A phenylalanine on a strand of ComK, a competence protein from Staphylococcus, lies among leucines and isoleucines in the site this nanobody is modelled to cover. All structures and binding outcomes here come from computation, not measurement.

Target sequence: MTPIAKLLYFKSVIGPENLTISQFTTHQFTYPSTINNTLHYFLETHQKSYTLQIKQARQILKIRKFVPIYVKKDIILFPLKTQRAPIQYYINAHMITGLKSQGPQTIIFFENGFHITN

Starting nanobody: QVQLQESGGGLVQAGGSLRLSCAASGTGYITVNTGWYRQAPGKEREFVAAILITDITKYADSVKGRFTISRDNAKNTVYLQMNSLKPEDTAVYYCAVLVYYPASLSFYEYWGQGTQVTVSS

This is the structural model for those sequences.
Amino acid sequence: MTPIAKLLYFKSVIGPENLTISQFTTHQFTYPSTINNTLHYFLETHQKSYTLQIKQARQILKIRKFVPIYVKKDIILFPLKTQRAPIQYYINAHMITGLKSQGPQTIIFFENGFHITN
Amino acid sequence: QVQLQESGGGLVQAGGSLRLSCAASGTGYITVNTGWYRQAPGKEREFVAAILITDITKYADSVKGRFTISRDNAKNTVYLQMNSLKPEDTAVYYCAVLVYYPASLSFYEYWGQGTQVTVSS
């Protein structure tokens, strides 16, 4: 039986070149682009408009800044603030299984034992 | 802050039913997941059921077909309907809520204090 790839998160890699890592349960892919451009592309591949999804979410949540992005039933991407700006992560909340505090840090757990520390 | 009010526990005979409630208070957050967990004496806490923001539900194998998780958005309350209860279901049941704060772009997890469910033979 072949494992099914499920998206966990996008991560911005800060450096001389803007790179975005997409992390799946089965593999990782690196886009040679900013996280915002990568999200635009990702939404287009799912027949969605980034601008429309943002507008709808802002209207529903009645906020003007960063909002969660609905892609499909098992992919809803939440921006995560880190100590650094700009936003470094968009997290697929569908895949979160729990949180844990470890000193000043929060560990976010995903299915299949994956985690990130924020 | 989010405050959770759990209710509906108690003593019931085997084969009976109980309905647990988890009401969440507060503003400024989005509820991402709500789950029920249980812990029997001398055992590790175990997952029972969850309902996600997208209305996908998940159940532990031991409760499938007997327990049903549901949500009333108007009351900001999640329910666990427990039917065909067995002595093995005896445990403290905990509500756990994963929330997201748009203002701080962060996730938090809140746990209830627990409610005792006792199933007698």

Numbering runs sequentially along each chain, not by an antibody scheme. At the start, the target's Phe78 meets the binder's Val32 in CDR1 and its Tyr100 and Phe107 in CDR3, while CDR2 reaches target Lys73, His94 and Glu111. Every change is to the binder, and each variant is built from, and compared with, the best design so far.

How is binding affected by Tyr100Leu/Glu109Leu?

Prediction: Very negatively. In the starting CDR3, Tyr100 rests against target Phe78 and Pro79 and hydrogen-bonds to the Pro79 backbone, while Glu109 touches target Leu99. The variant cannot be placed reliably on ComK. Leucine lacks tyrosine's ring and hydroxyl, a plausible cause, though this pair cannot separate the two changes.

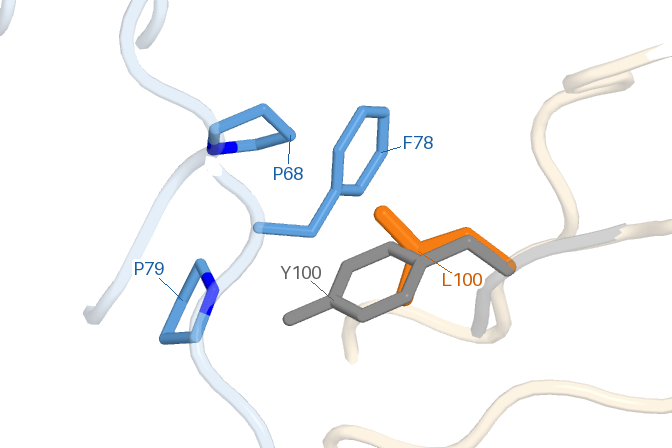
Tyr100Leu, overlaid on the earlier pose, with the old side chain gray, the new one orange and target Pro68, Phe78 and Pro79 blue. Only one of the repeated predictions is pictured each time, with dashes for its possible hydrogen bonds; the text counts only contacts that most of the models share.

What is Thr54Arg/Phe107Ile likely to do to binding?

Prediction: Likely diminish it. Phe107 nestles among target Phe78, Leu80, Ile91, Ile96 and Leu99, whereas the smaller isoleucine reaches only the leucines. In CDR2, Arg54 gives up threonine's hydrogen bond to the target's Lys73 backbone and lies against Tyr70 instead. Either loss could matter.

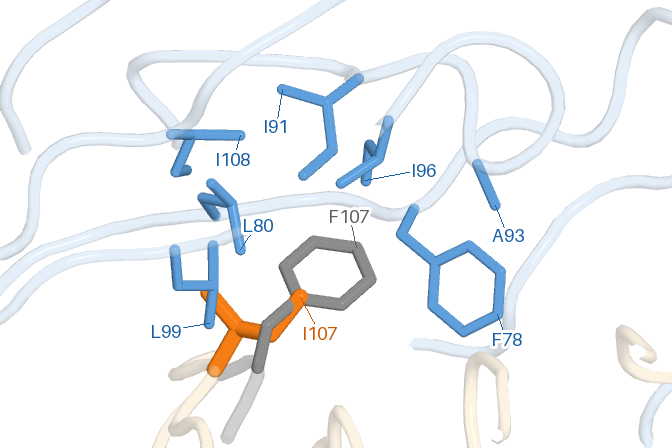
Phe107Ile among target Phe78, Leu80, Ile91, Ile96 and Leu99.

Is the Tyr100Glu/Phe107Trp variant going to bind the target worse?

Prediction: Yes, far worse. No dependable bound arrangement emerges. Glutamate would bring a charge beside target Phe78, and tryptophan may be too bulky for phenylalanine's hydrophobic niche, but both explanations are inferences.

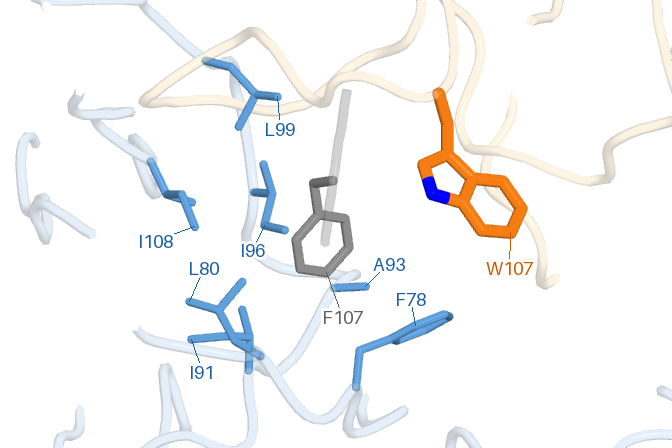
Phe107Trp, overlaid on the earlier pose, near target Phe78, Leu80, Ile91 and Ile96.

How does Leu98Glu affect binding?

Prediction: Negatively. Leu98 in CDR3 lies against target Ile96 and Leu99, and glutamate keeps only the latter. New contacts elsewhere, including a backbone hydrogen bond from binder Phe107 to target Asn118, do not compensate. Partly burying a carboxylate against these nonpolar residues is probably costly.

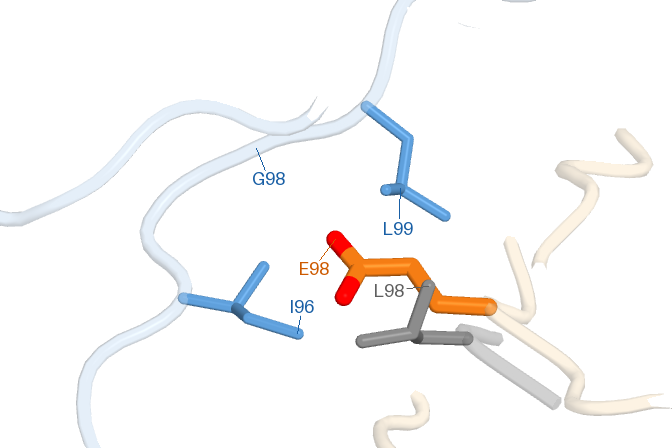
Leu98Glu beside target Ile96, Gly98 and Leu99.

What is Asp55Gly likely to do to binding?

Prediction: Likely nothing. Neither residue at this CDR2 position makes lasting contact with ComK, which may be why the side chain is dispensable. The change is not kept.

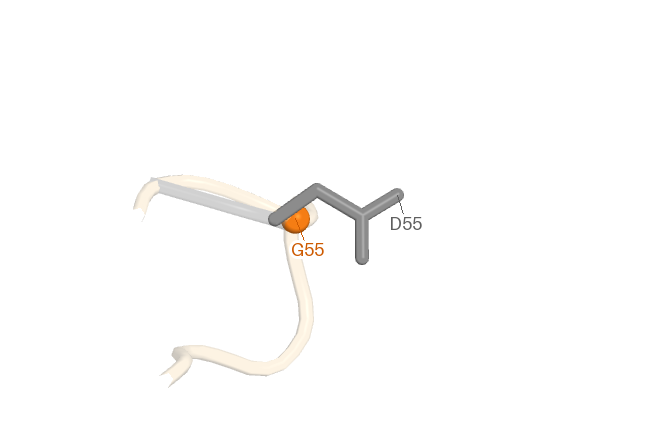
Asp55Gly, with no target residue near enough to draw.

Will the Asn33Ala/Phe107Tyr variant bind the target worse?

Prediction: Yes, much worse. Asn33 in CDR1 only grazes target Ile96, whereas Phe107 is surrounded by hydrophobic side chains. The variant has no trustworthy placement. An unsatisfied tyrosine hydroxyl could be responsible, although the alanine cannot be ruled out.

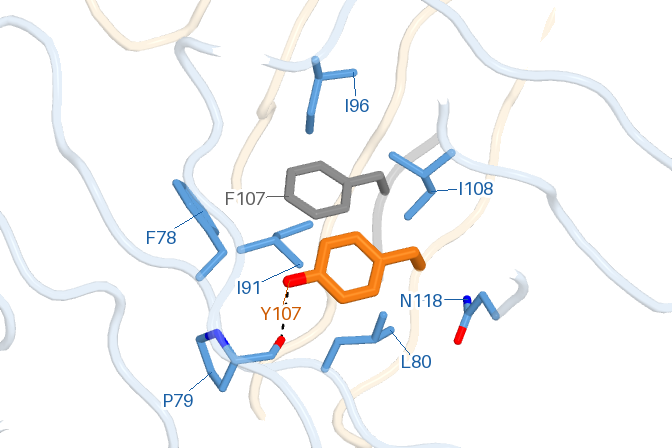
Phe107Tyr with target Phe78, Leu80, Ile91, Ile96 and Asn118.

How is binding affected by Ile56Tyr?

Prediction: It isn't, really. Tyrosine meets target Lys73 and His94 as isoleucine does, while contact with target Ile76 passes from binder Ile53 to Thr54. This CDR2 position seems to accept a ring without profiting from it, and Ile56 stays.

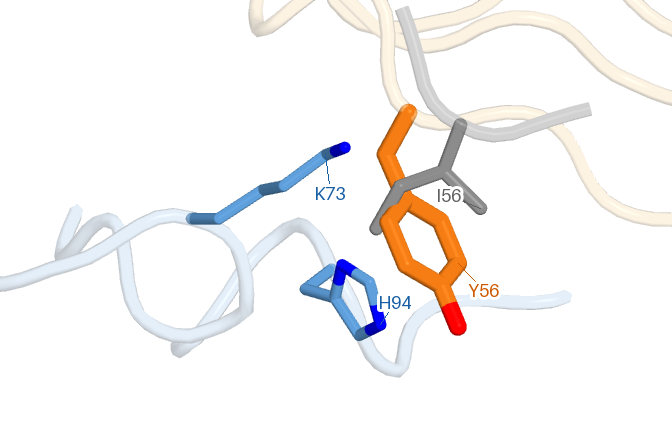
Ile56Tyr beside target Lys73 and His94.

What is Leu98Phe/Glu109Lys likely to do to binding?

Prediction: Likely weaken it. Phe98 retains leucine's contacts with target Ile96 and Leu99, but Lys109 only brushes Leu99, where glutamate rests against it. The looser contact, the reversed charge or the larger ring might each contribute.

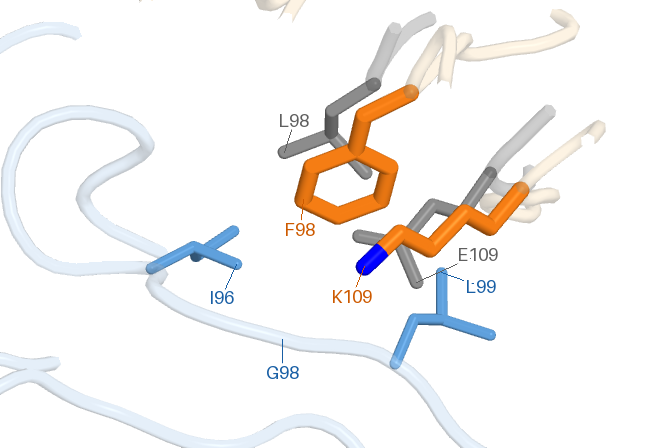
Leu98Phe/Glu109Lys alongside target Ile96, Gly98 and Leu99.

Is the Leu52Pro/Glu109Gln variant going to bind the target worse?

Prediction: No, better. Gln109 stays against target Leu99 and adds a hydrogen bond to its backbone, plausibly because an amide can donate one where a carboxylate cannot. Pro52 in CDR2 largely withdraws from target His94, while binder Thr54 switches its hydrogen bond from the target's Lys73 backbone to His94. Neither change can be credited alone, and both are carried forward.

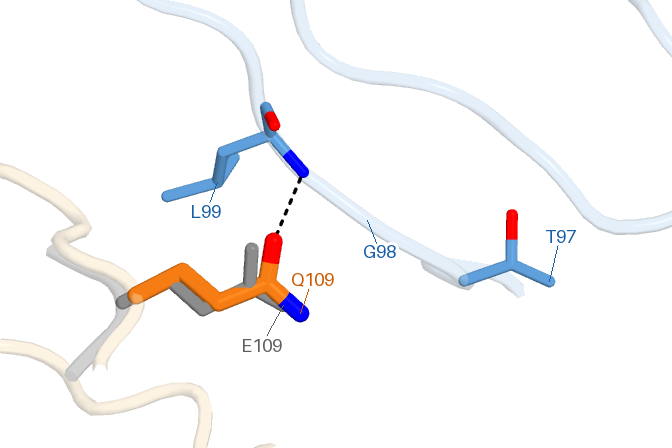
Glu109Gln beside target Thr97, Gly98 and Leu99.

How does Ser104Pro affect binding?

Prediction: Negatively. Ser104 in CDR3 hardly reaches target Lys81, and proline makes no stable contact. Its neighbour Leu105, however, loses a backbone-to-backbone hydrogen bond with Lys81, suggesting that the rigid proline reshapes the loop.

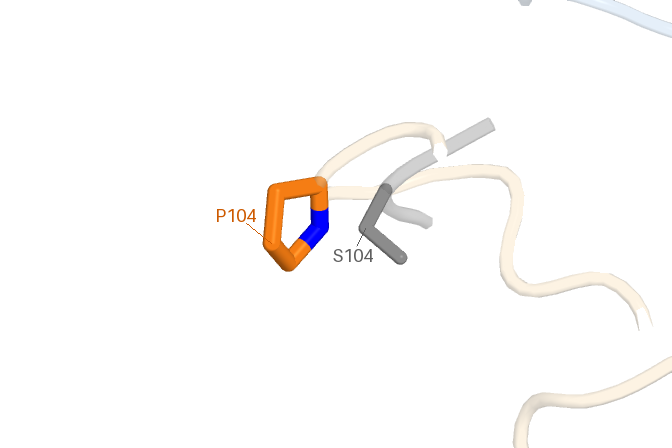
Ser104Pro, with no target residue close enough to appear.

What is Tyr100Leu alone likely to do to binding?

Prediction: Likely diminish it greatly. Without the tyrosine that lies on target Phe78 and Pro79 and bonds to the Pro79 backbone, the nanobody finds no reliable position. This isolates the change, and suggests that hydrophobicity alone cannot replace the ring and its hydroxyl.

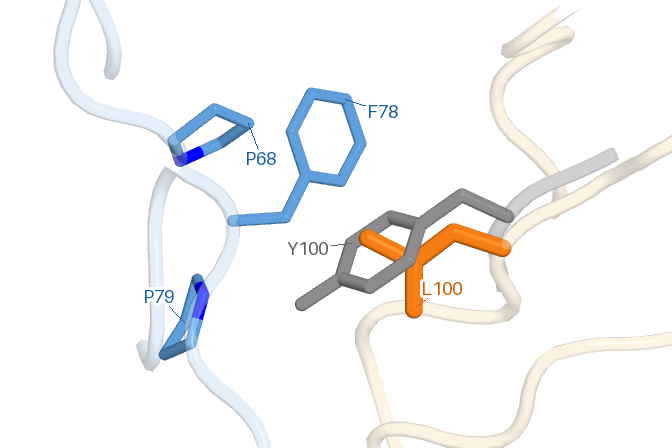
Tyr100Leu near target Pro68, Phe78 and Pro79.

Will the Asn33Arg variant bind the target worse?

Prediction: No, better. Asparagine merely skims target Ile96 and Thr97, whereas the longer arginine lies along Thr97 and hydrogen-bonds to its backbone. That reach apparently outweighs losses elsewhere, including the bond from binder Lys58 to the target's His94 backbone. Arg33 joins the best design so far.

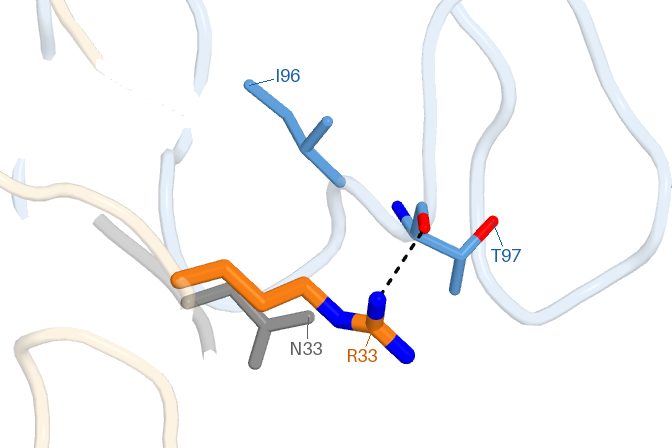
Asn33Arg beside target Ile96 and Thr97.

How is binding affected by Thr54His/Leu105Gln?

Prediction: Negatively. His54 keeps target Ile76 and gains Tyr70, but loses threonine's contact with Lys73 and hydrogen bond to His94. Gln105 still meets target Phe66 and Lys81, without leucine's Ile87 contact or backbone bond to Lys81. Either missing hydrogen bond could contribute.

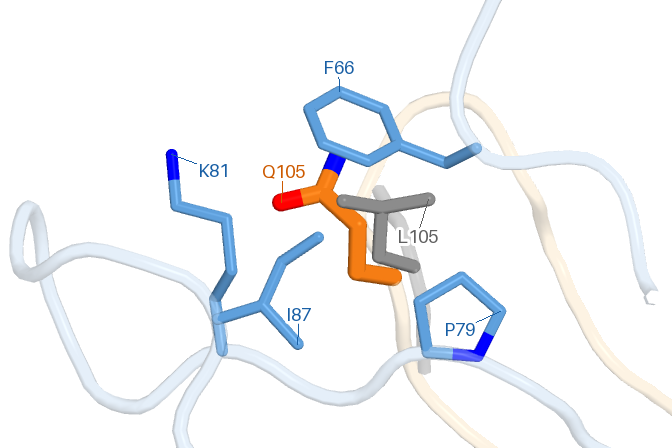
Leu105Gln near target Phe66, Pro79, Lys81 and Ile87.

What is Leu105Gln/Gln109Phe likely to do to binding?

Prediction: Likely reduce it. Here Gln105 keeps the backbone bond to target Lys81 and trades Ile87 for Leu80. Phe109 covers target Gly98 and Leu99, but its ring cannot make glutamine's hydrogen bond, and binder Arg33 loses its bond to target Thr97. Added nonpolar contact seems a poor exchange for these bonds, though neither change is isolated.

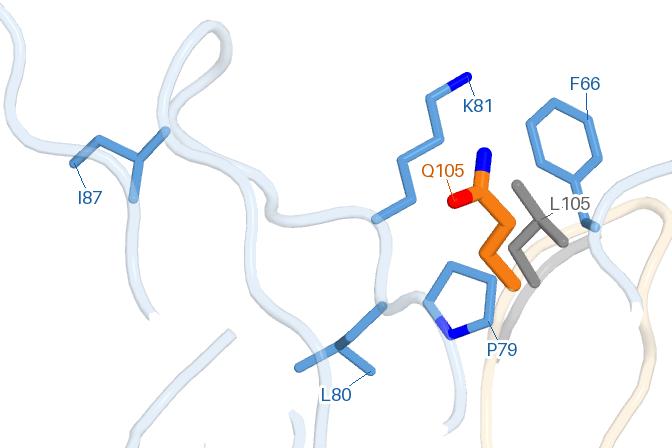
Leu105Gln with target Phe66, Leu80, Lys81 and Ile87.

Is the Pro52Leu/Leu105Gly variant going to bind the target worse?

Prediction: No, better. The restored Leu52 again leans on target His94. Gly105 sheds leucine's packing against target Phe66, Lys81 and Ile87 yet keeps the backbone bond to Lys81. Binder Tyr100 gains a hydrogen bond to the target's Phe66 backbone, Thr54 moves its bond from target His94 back to Lys73, and Arg33 loses its bond to target Thr97. Glycine may let CDR3 settle more comfortably, or the leucine may supply the gain. Both changes are kept.

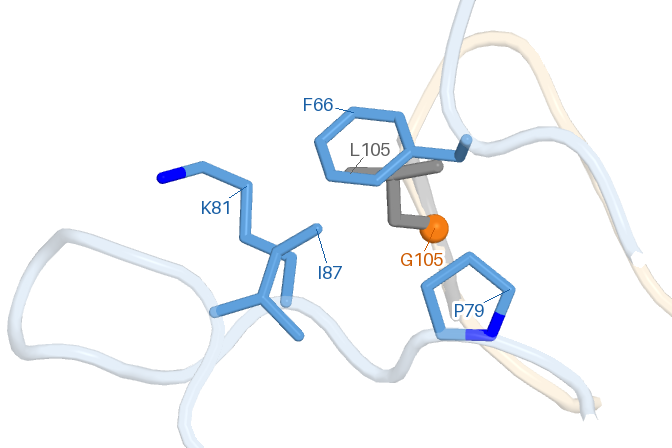
Leu105Gly near target Phe66, Pro79, Lys81 and Ile87.

How does Ile53Leu/Tyr100Arg affect binding?

Prediction: Negatively. Leu53 in CDR2 sits more firmly on target Ile76 than isoleucine does. Arg100 preserves tyrosine's hydrogen bonds to the target's Phe66 and Pro79 backbone and still meets Phe78, but no longer rests on Pro79. Binder Ile30 and Val32 leave Phe78, and Gly105 loses its bond to target Lys81. Arginine may mimic tyrosine's bonding without its shape, though Leu53 could share the blame.

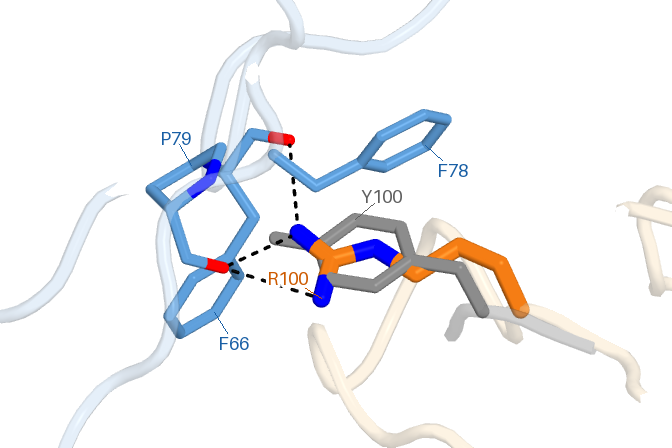
Tyr100Arg beside target Phe66, Phe78 and Pro79.

The best design overall carries Asn33Arg/Leu105Gly/Glu109Gln, with position 52 back to leucine. Its interface is modelled with confidence, and it is predicted to bind far better than the starting nanobody.

Final sequence: QVQLQESGGGLVQAGGSLRLSCAASGTGYITVRTGWYRQAPGKEREFVAAILITDITKYADSVKGRFTISRDNAKNTVYLQMNSLKPEDTAVYYCAVLVYYPASGSFYQYWGQGTQVTVSS

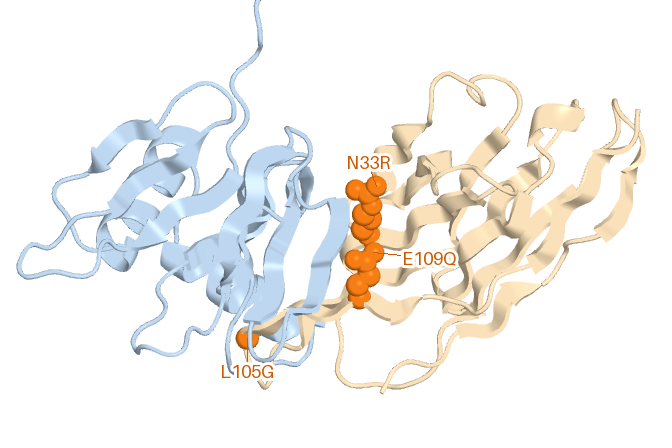
The final complex, with ComK pale blue, the nanobody pale orange and Asn33Arg/Leu105Gly/Glu109Gln as orange spheres.

Against ComK, the predictions favor a binder anchored by aromatic side chains in CDR3. Tyr100 has the clearest support, laying its ring on target Phe78 and Pro79 while hydrogen-bonding to nearby backbone. Phe107 fills the hydrophobic hollow around target Leu80, Ile91 and Ile96. Variants with isoleucine, tryptophan or tyrosine there all fare worse, though each carries a second change. Beside target Ile96 and Leu99, binder position 98 favors leucine over glutamate.

Around that core, the predictions favor donors that reach the target's backbone from Ile96 to Leu99: arginine at 33 and, less certainly, glutamine at 109. Position 105 can manage without a side chain, since glycine still bonds to the backbone of target Lys81. In CDR2, the favored design keeps Leu52 against target His94, the small polar Thr54 bonded to target Lys73, and Lys58 in a salt bridge with target Glu111, while positions 55 and 56 tolerate the changes tried. The things to avoid are losing the tyrosine at 100, altering the size or polarity of 107, placing an acid at 98 and stiffening the loop with proline at 104.